Client: I'm looking at an 83-residue minibinder for a DUF4224 domain-containing protein from Gammaproteobacteria; the target sequence may be one domain of a longer protein.
Target sequence: MLSTFLTREELVQLTGAKIRTSQLKQLALQGFDFVIGRDGHPRVLRSAVEQRLGITKSRKVDKEPILFDNVGGNENG
Starting binder: SYEYDDDDPNGRLYPFLARSKKGTTYLIQAIFIKDKNDPNDPGNWLIMIFKKEGDLYVLRKVYKVPATKISEDDFGKIIIIDQ

Co-folded model of the target and the binder:
Amino acid sequence: MLSTFLTREELVQLTGAKIRTSQLKQLALQGFDFVIGRDGHPRVLRSAVEQRLGITKSRKVDKEPILFDNVGGNENG
Amino acid sequence: SYEYDDDDPNGRLYPFLARSKKGTTYLIQAIFIKDKNDPNDPGNWLIMIFKKEGDLYVLRKVYKVPATKISEDDFGKIIIIDQ
């Protein structure tokens, strides 16, 4: 069973960096989605890497997409 | 524990908070990027915008802005527009 987030070792392989600031820089430069926790360490979803690298396969169900709350100020209607 | 970042000798990470019109909290982190071997490179700021969701900050946007167009003094003026 694969973890939801990349392991530490997988993150180092993806970014080529062991240091947090360098990892953040590489993830942002390469356009990966990620989150950070209270400790400041990046956490990368495995699915985000697979999608970004074109490793996508037909999955059984993606009929209910995750909707983000995007109601906010419109700049120009 | 505290650890110095040898890959980025300045270790310049500039975090600050911003609030959208709807009251959503965003964390903005800026990292300066410069080619160490090119003295004529003015550098760029990577500006990362994270939406606060519980105890996590979720990356939503990344901008790469030349250092000739923005400085640290401008970071407090960044406005987040939710859609």
How does the starting design sit on the target?

Consultant: The model doesn't settle on a placement for it, so no contact can be read with confidence. Every structure and every binding call we discuss is computed; none comes from an experiment.

Client: Start with the mutant D5W plus F50Y. Is the binder predicted to improve?

Consultant: D5 is in a loop and F50 in the third strand, but what either touches is unclear in the parent sequence. It appears not; predicted binding worsens, and the parent sequence stays. The mutant has no dependable placement either, so the contacts can't explain the drop.

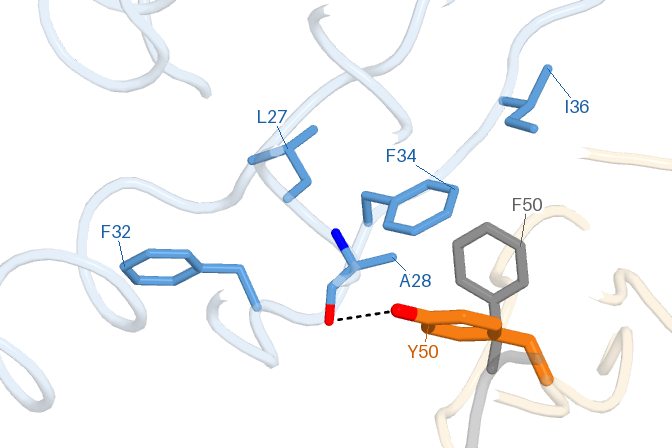
Close-up of F50Y, with the old side chain in gray, the new one in orange and the target's L27, A28, F32, F34 and I36 in blue. These views use one predicted model apiece and draw its polar contacts as dashes; a bond that most other predictions lack is treated as absent in the text.

Client: Next, N10D with I33W. Does the pair raise, lower or preserve predicted binding?

Consultant: N10 is in a loop and I33 in the second strand; their old contacts are still unreadable. The pair raises predicted binding, and this mutant becomes the parent sequence. W33 now rests against the target's K25 and L29, while D10 holds no lasting contact. Tryptophan's broad nonpolar surface probably suits L29, though the pair doesn't isolate its effect.

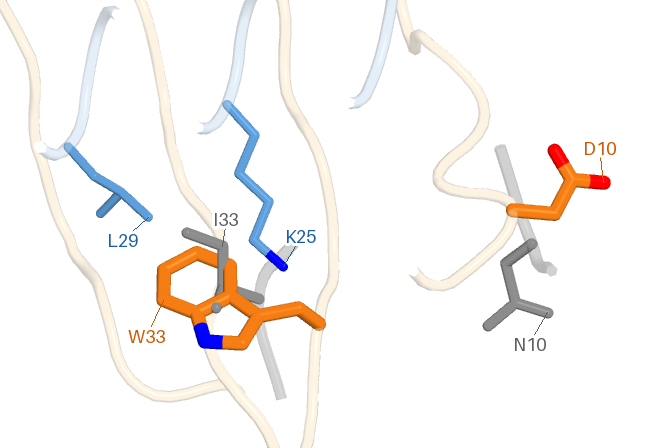
Close-up of I33W and N10D, with the target's K25 and L29.

Client: I'm curious about D8E with I31D. Is the target held more firmly than by the parent sequence?

Consultant: In the parent sequence, loop residue D8 only grazes the target's S22 and K25. I31, in the second strand, lies against T21, L24 and K25. The prediction is no, less firmly, so the parent sequence stays. The mutant loses its reliable placement. A likely reason is that I31D puts a charge beside nonpolar L24, whereas D8E keeps its charge.

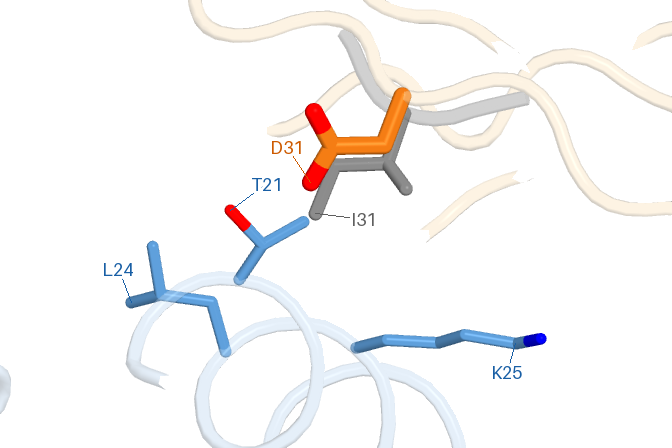
Close-up of D8E's partner mutation I31D, laid onto the earlier design's pose, with the target's T21, L24 and K25.

Client: How do Y2D, L13I, A18V and L56Q together alter the way the binder recognises the target?

Consultant: Y2, in a loop, brushes the target's K18. In the first strand, L13 rests on L24 and A18 touches nothing lasting. L56, in the fourth strand, skims V35, I36 and G37. Predicted recognition worsens by a wide margin, and the parent sequence stays. No trustworthy placement remains. L56Q may hurt by setting a polar group near V35 and I36, but four mutations at once leave the blame undivided.

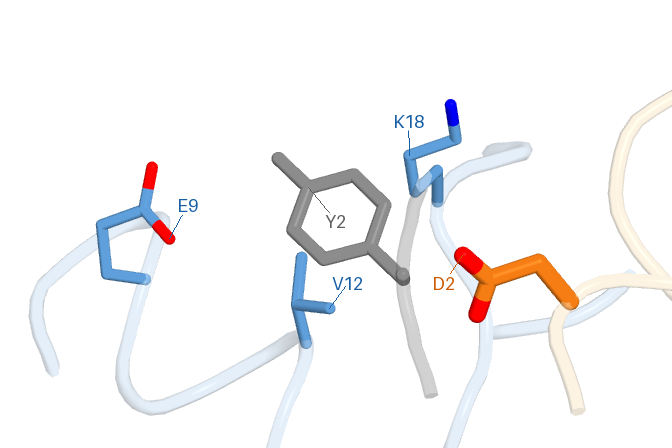
Close-up of Y2D, laid onto the earlier design's pose, with the target's E9, V12 and K18.

Client: I need predicted binding at least as good as the parent sequence gives. Does L56Y with Y57D clear that bar?

Consultant: L56 has those slight contacts with V35, I36 and G37. Its neighbour Y57 shares a backbone-to-backbone hydrogen bond with the target's I36 and also rests against it. Yes, the mutant is predicted to surpass the bar, and it becomes the parent sequence. The pose shifts: Y56 sits firmly against V35 and G37, and D57 keeps the backbone bond. Binder residues Y63 and I78 gain contact with I66, while G11 loses a backbone hydrogen bond to T21. Tyrosine's larger aromatic surface may cover V35 better, but Y57D could contribute too.

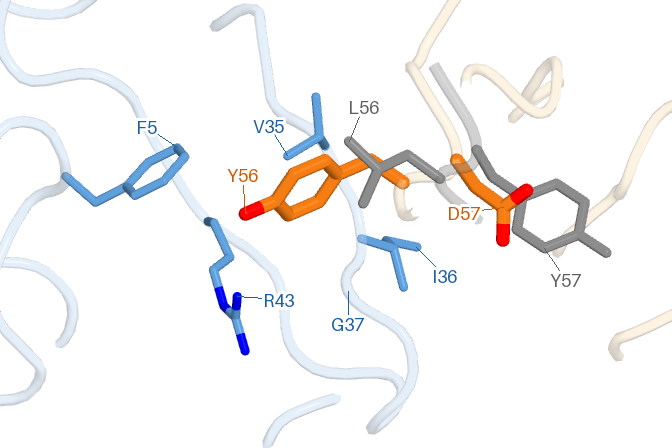
Close-up of L56Y and Y57D, with the old binder laid onto the new pose and the target's F5, V35, I36, G37 and R43.

Client: Do D6E, A18V, Q29E and W33M, taken together, damage predicted binding?

Consultant: Loop residue D6 grazes the target's I19, and A18 has no lasting contact. In the second strand, Q29 lightly touches R20, L24 and I36, while W33 covers K25 and L29. They don't; predicted binding improves, and this mutant becomes the parent sequence. E29 forms a salt bridge with R20, a natural match of opposite charges and a plausible source of the gain. M33 keeps both of W33's contacts, E6 loses its light touch, and V18 remains clear of the target. D55 also gains contact with R38. The separate contributions are unknown.

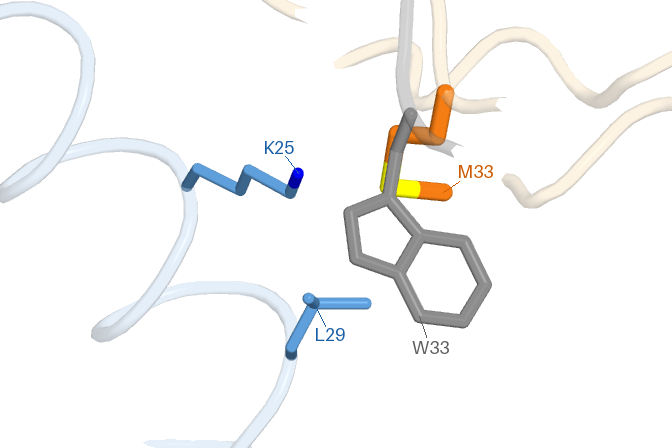
Close-up of W33M, with the target's K25 and L29.

Client: Is the binder predicted to improve with Y2T and Y4Q?

Consultant: Both tyrosines are in the leading loop, and neither keeps a steady contact with the target. It appears not; predicted binding is about the same, and the parent sequence stays. The pose moves somewhat, but T2 and Q4 don't hold the target either. That fits a region where side-chain changes matter little.

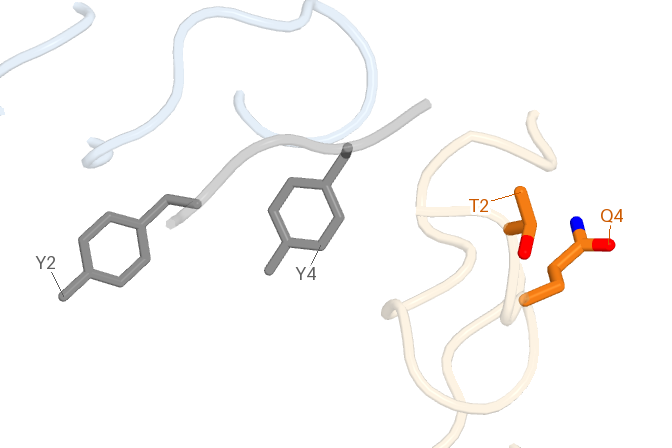
Close-up of Y4Q and Y2T, with the old binder laid onto the new pose; no target residue is close enough to be drawn.

Client: Would Y4F, L27T and E29Y raise, lower or preserve predicted binding?

Consultant: Y4 has no lasting contact, L27 in the second strand brushes the target's I36, and E29 holds the salt bridge with R20. The set lowers predicted binding, and the parent sequence stays. Y29 leans on I36 instead, T27 loses its slight contact, and F4 still touches nothing steadily. Losing the charge pairing with R20 is a likely cause, though L27T may add to it.

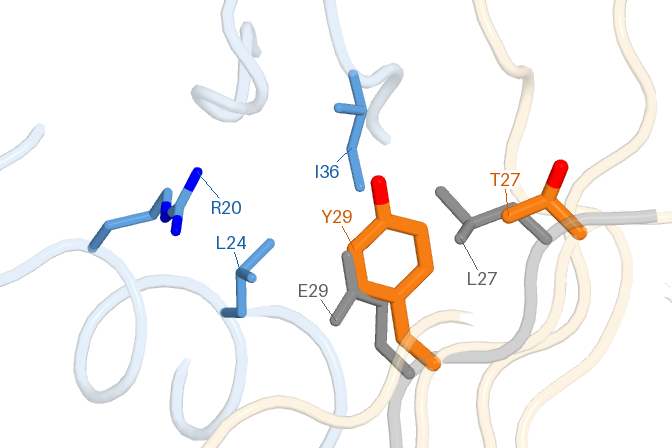
Close-up of E29Y and L27T, with the target's R20, L24 and I36.

Client: What about E3Y, T24N and K61R? Is the target predicted to be held more firmly than by the parent sequence?

Consultant: E3 is in a loop, T24 in the second strand and K61 in the fourth; none has a lasting contact. Yes, more firmly by prediction, and this mutant becomes the parent sequence. Yet Y3, N24 and R61 don't hold the target steadily either. The contacts leave this gain unexplained.

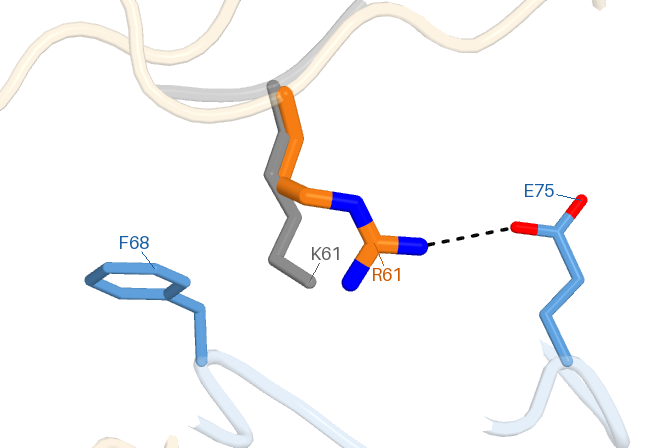
Close-up of K61R, with the old binder laid onto the new pose and the target's F68 and E75.

Client: How do L46Y and L59D alter predicted recognition?

Consultant: L46, in the third strand, nestles against the target's K25, A28 and L29. L59, in the fourth, shares a backbone-to-backbone hydrogen bond with F34 and rests on its side chain. Predicted recognition worsens greatly, and the parent sequence stays. The mutant has no reliable placement. L59D probably hurts by placing a charge beside nonpolar F34, but L46Y may be equally to blame.

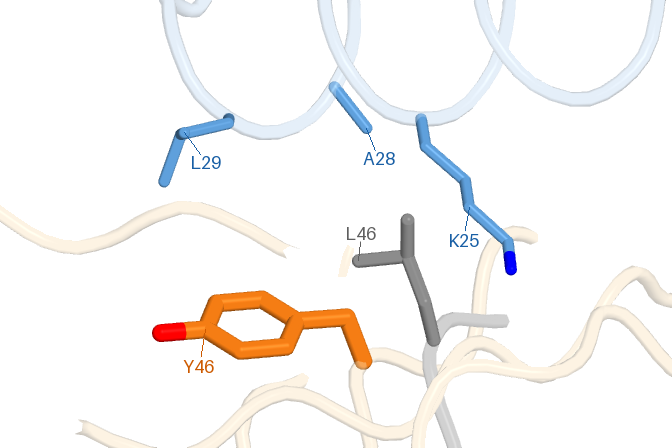
Close-up of L46Y, with the target's K25, A28 and L29.

Client: Does the mutant Y63N plus D82M at least match the parent sequence in predicted binding?

Consultant: Y63 is in the fourth strand and D82 in the closing loop; in the current pose, neither has a steady contact. No, it is predicted to fall short, and the parent sequence stays. After a shift in pose, N63 hydrogen-bonds to the backbone of the target's E64 and touches I66. P9 gains contact with I19, while M82 gains nothing. Those added contacts don't explain the loss.

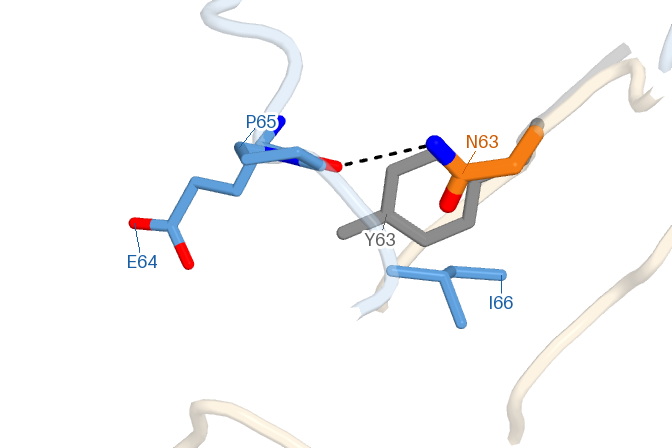
Close-up of Y63N, with the old binder laid onto the new pose and the target's E64, P65 and I66.

Client: Do D5S, F50E, R61H and I81A damage predicted binding?

Consultant: D5 now rests against the target's T21 and hydrogen-bonds to S22. F50 covers F34 and I36, R61 has no steady contact, and loop residue I81 just reaches L67. They do; predicted binding suffers badly, and the parent sequence stays. The placement is no longer dependable. F50E likely contributes by bringing a charge to the nonpolar F34 and I36, but the set can't separate the causes.

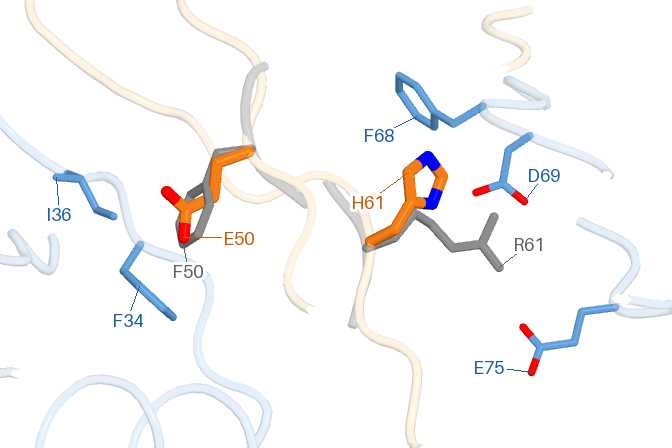
Close-up of R61H and F50E, laid onto the earlier design's pose, with the target's F34, I36, F68, D69 and E75.

Client: Is the binder predicted to improve with D5N, D57N, R60W and Q83N?

Consultant: D5 has its contacts with T21 and S22, and D57 its backbone-to-backbone bond with I36. R60, in the fourth strand, touches nothing steadily; Q83, at the chain's end, skims P65. It appears not; predicted binding becomes much worse, and the parent sequence stays. The pose shifts. N57 keeps the backbone bond, but N5 and N83 lose their contacts, W60 gains none, and Y56 comes away from the target's F5. Asparagine's lack of charge may make it a poor stand-in for D5, though the other changes cloud that reading.

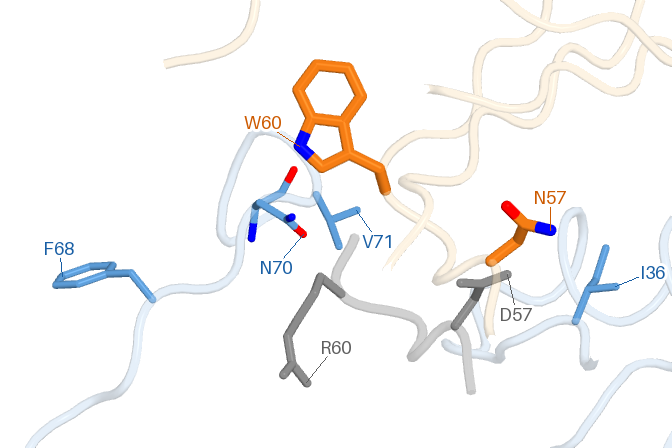
Close-up of D57N and R60W, with the target's I36, F68, N70 and V71.

Client: Would L46V, R61K and Y63F raise, lower or preserve predicted binding?

Consultant: L46 covers K25, A28 and L29, while R61 and Y63 have no lasting contact. The set lowers predicted binding sharply, and the parent sequence stays. The pose shifts, and V46 only brushes A28. Elsewhere there are gains: K61 grazes E64 and I66, F63 rests on F68, I31 reaches L24 and I80 meets I66. Valine is smaller than leucine and may fill this spot poorly, but the companion mutations leave room for doubt.

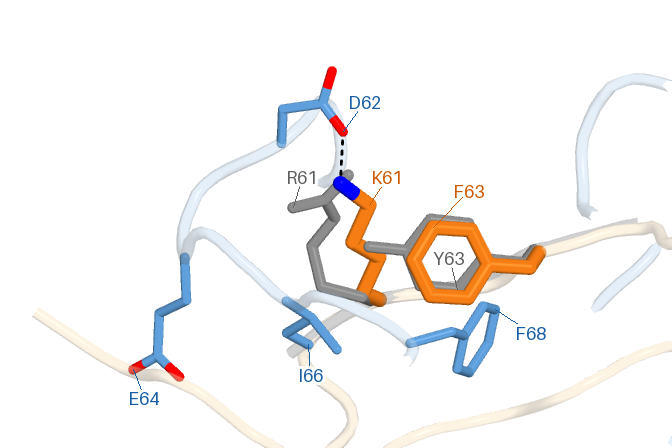
Close-up of R61K and Y63F, with the old binder laid onto the new pose and the target's D62, E64, I66 and F68.

Client: I'd value your view on L27M with L59W. Is the target predicted to be held more firmly than by the parent sequence?

Consultant: L27 lightly touches the target's I36; L59 has its backbone bond and side-chain contact with F34. No, much less firmly by prediction, and the parent sequence stays. W59 keeps both links to F34 and adds contacts with A28 and D33. However, M27 loses its light touch and the binder's L46 loses A28. Tryptophan's bulk may disturb the neighbouring fit, though L27M isn't ruled out.

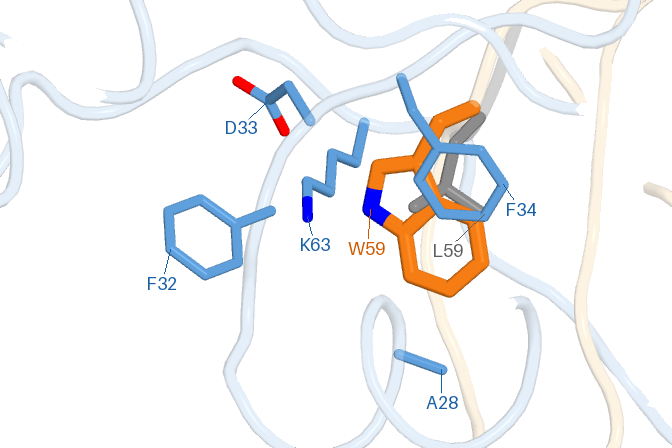
Close-up of L59W, with the old binder laid onto the new pose and the target's A28, F32, D33, F34 and K63.

Client: How do D55Y and R60H alter predicted recognition?

Consultant: D55, in a loop, rests against the target's R38 and forms a salt bridge with it. R60 has no steady contact. Predicted recognition worsens, and the parent sequence stays. The pose shifts; Y55 still touches R38 and its backbone hydrogen-bonds to it, while H60 gains nothing. Neutral tyrosine can't replace the salt bridge, which may explain the loss, but R60H comes with it.

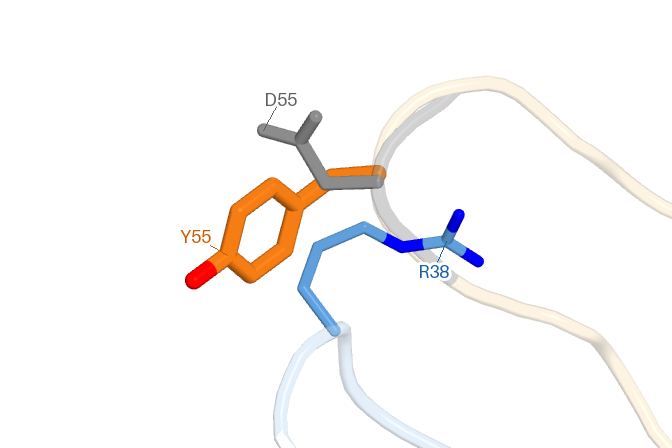
Close-up of D55Y, with the target's R38.

Client: Does L46A with Y63I at least match the parent sequence in predicted binding?

Consultant: L46 again covers K25, A28 and L29, and Y63 has no lasting contact. No, it is predicted to fall far short, and the parent sequence stays. A46 and I63 hold nothing steadily; I31 also loses T21, and V62 loses A28. Alanine is probably too small to fill leucine's place, although Y63I may contribute.

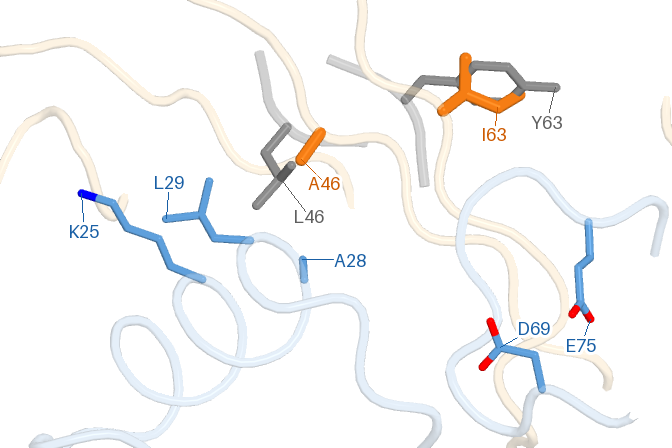
Close-up of Y63I and L46A, with the target's K25, A28, L29, D69 and E75.

Client: Which sequence is the overall best?

Consultant: The parent sequence established by E3Y, T24N and K61R. It is predicted to bind far better than the starting design, with a confidently placed interface.
Final binder: SYYYDEDDPDGRLYPFLVRSKKGNTYLIEAIFMKDKNDPNDPGNWLIMIFKKEGDYDVLRRVYKVPATKISEDDFGKIIIIDQ

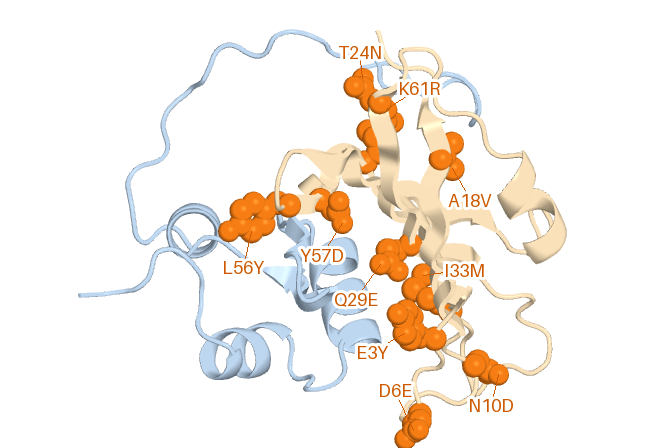
The whole final complex, with the target in pale blue, the binder in pale orange and the side chains that differ from the start as orange spheres.

Client: So what does this target want from a binder?

Consultant: The predictions favor a nonpolar centre with charges placed around it. Against the target's helices, keep leucine at 46: tyrosine, valine and alanine all accompany large predicted losses, though always with other mutations. Keep I31 nonpolar, and use a large nonpolar residue at 33, where tryptophan and methionine both appear in improved mutants.

Along the target's strand and the nearby F34, the predictions favor F50, Y56 and L59. Avoid charge at 50 and 59, and don't assume a bigger side chain helps: L59W adds contacts yet comes with a large loss. D57's backbone bond to I36 survives several side chains, so that bond alone doesn't secure binding.

Around the centre, match the target's positive charges: E29 with R20, D55 with R38, and D8 with K25. Keep D5 for its contacts with T21 and S22. Positions 2 and 4 look tolerant. Position 63 is less so, despite its lack of steady contact in the best design: asparagine, phenylalanine and isoleucine all come with losses there. Since most mutations are tested in groups, these are preferences to test one at a time, not settled rules.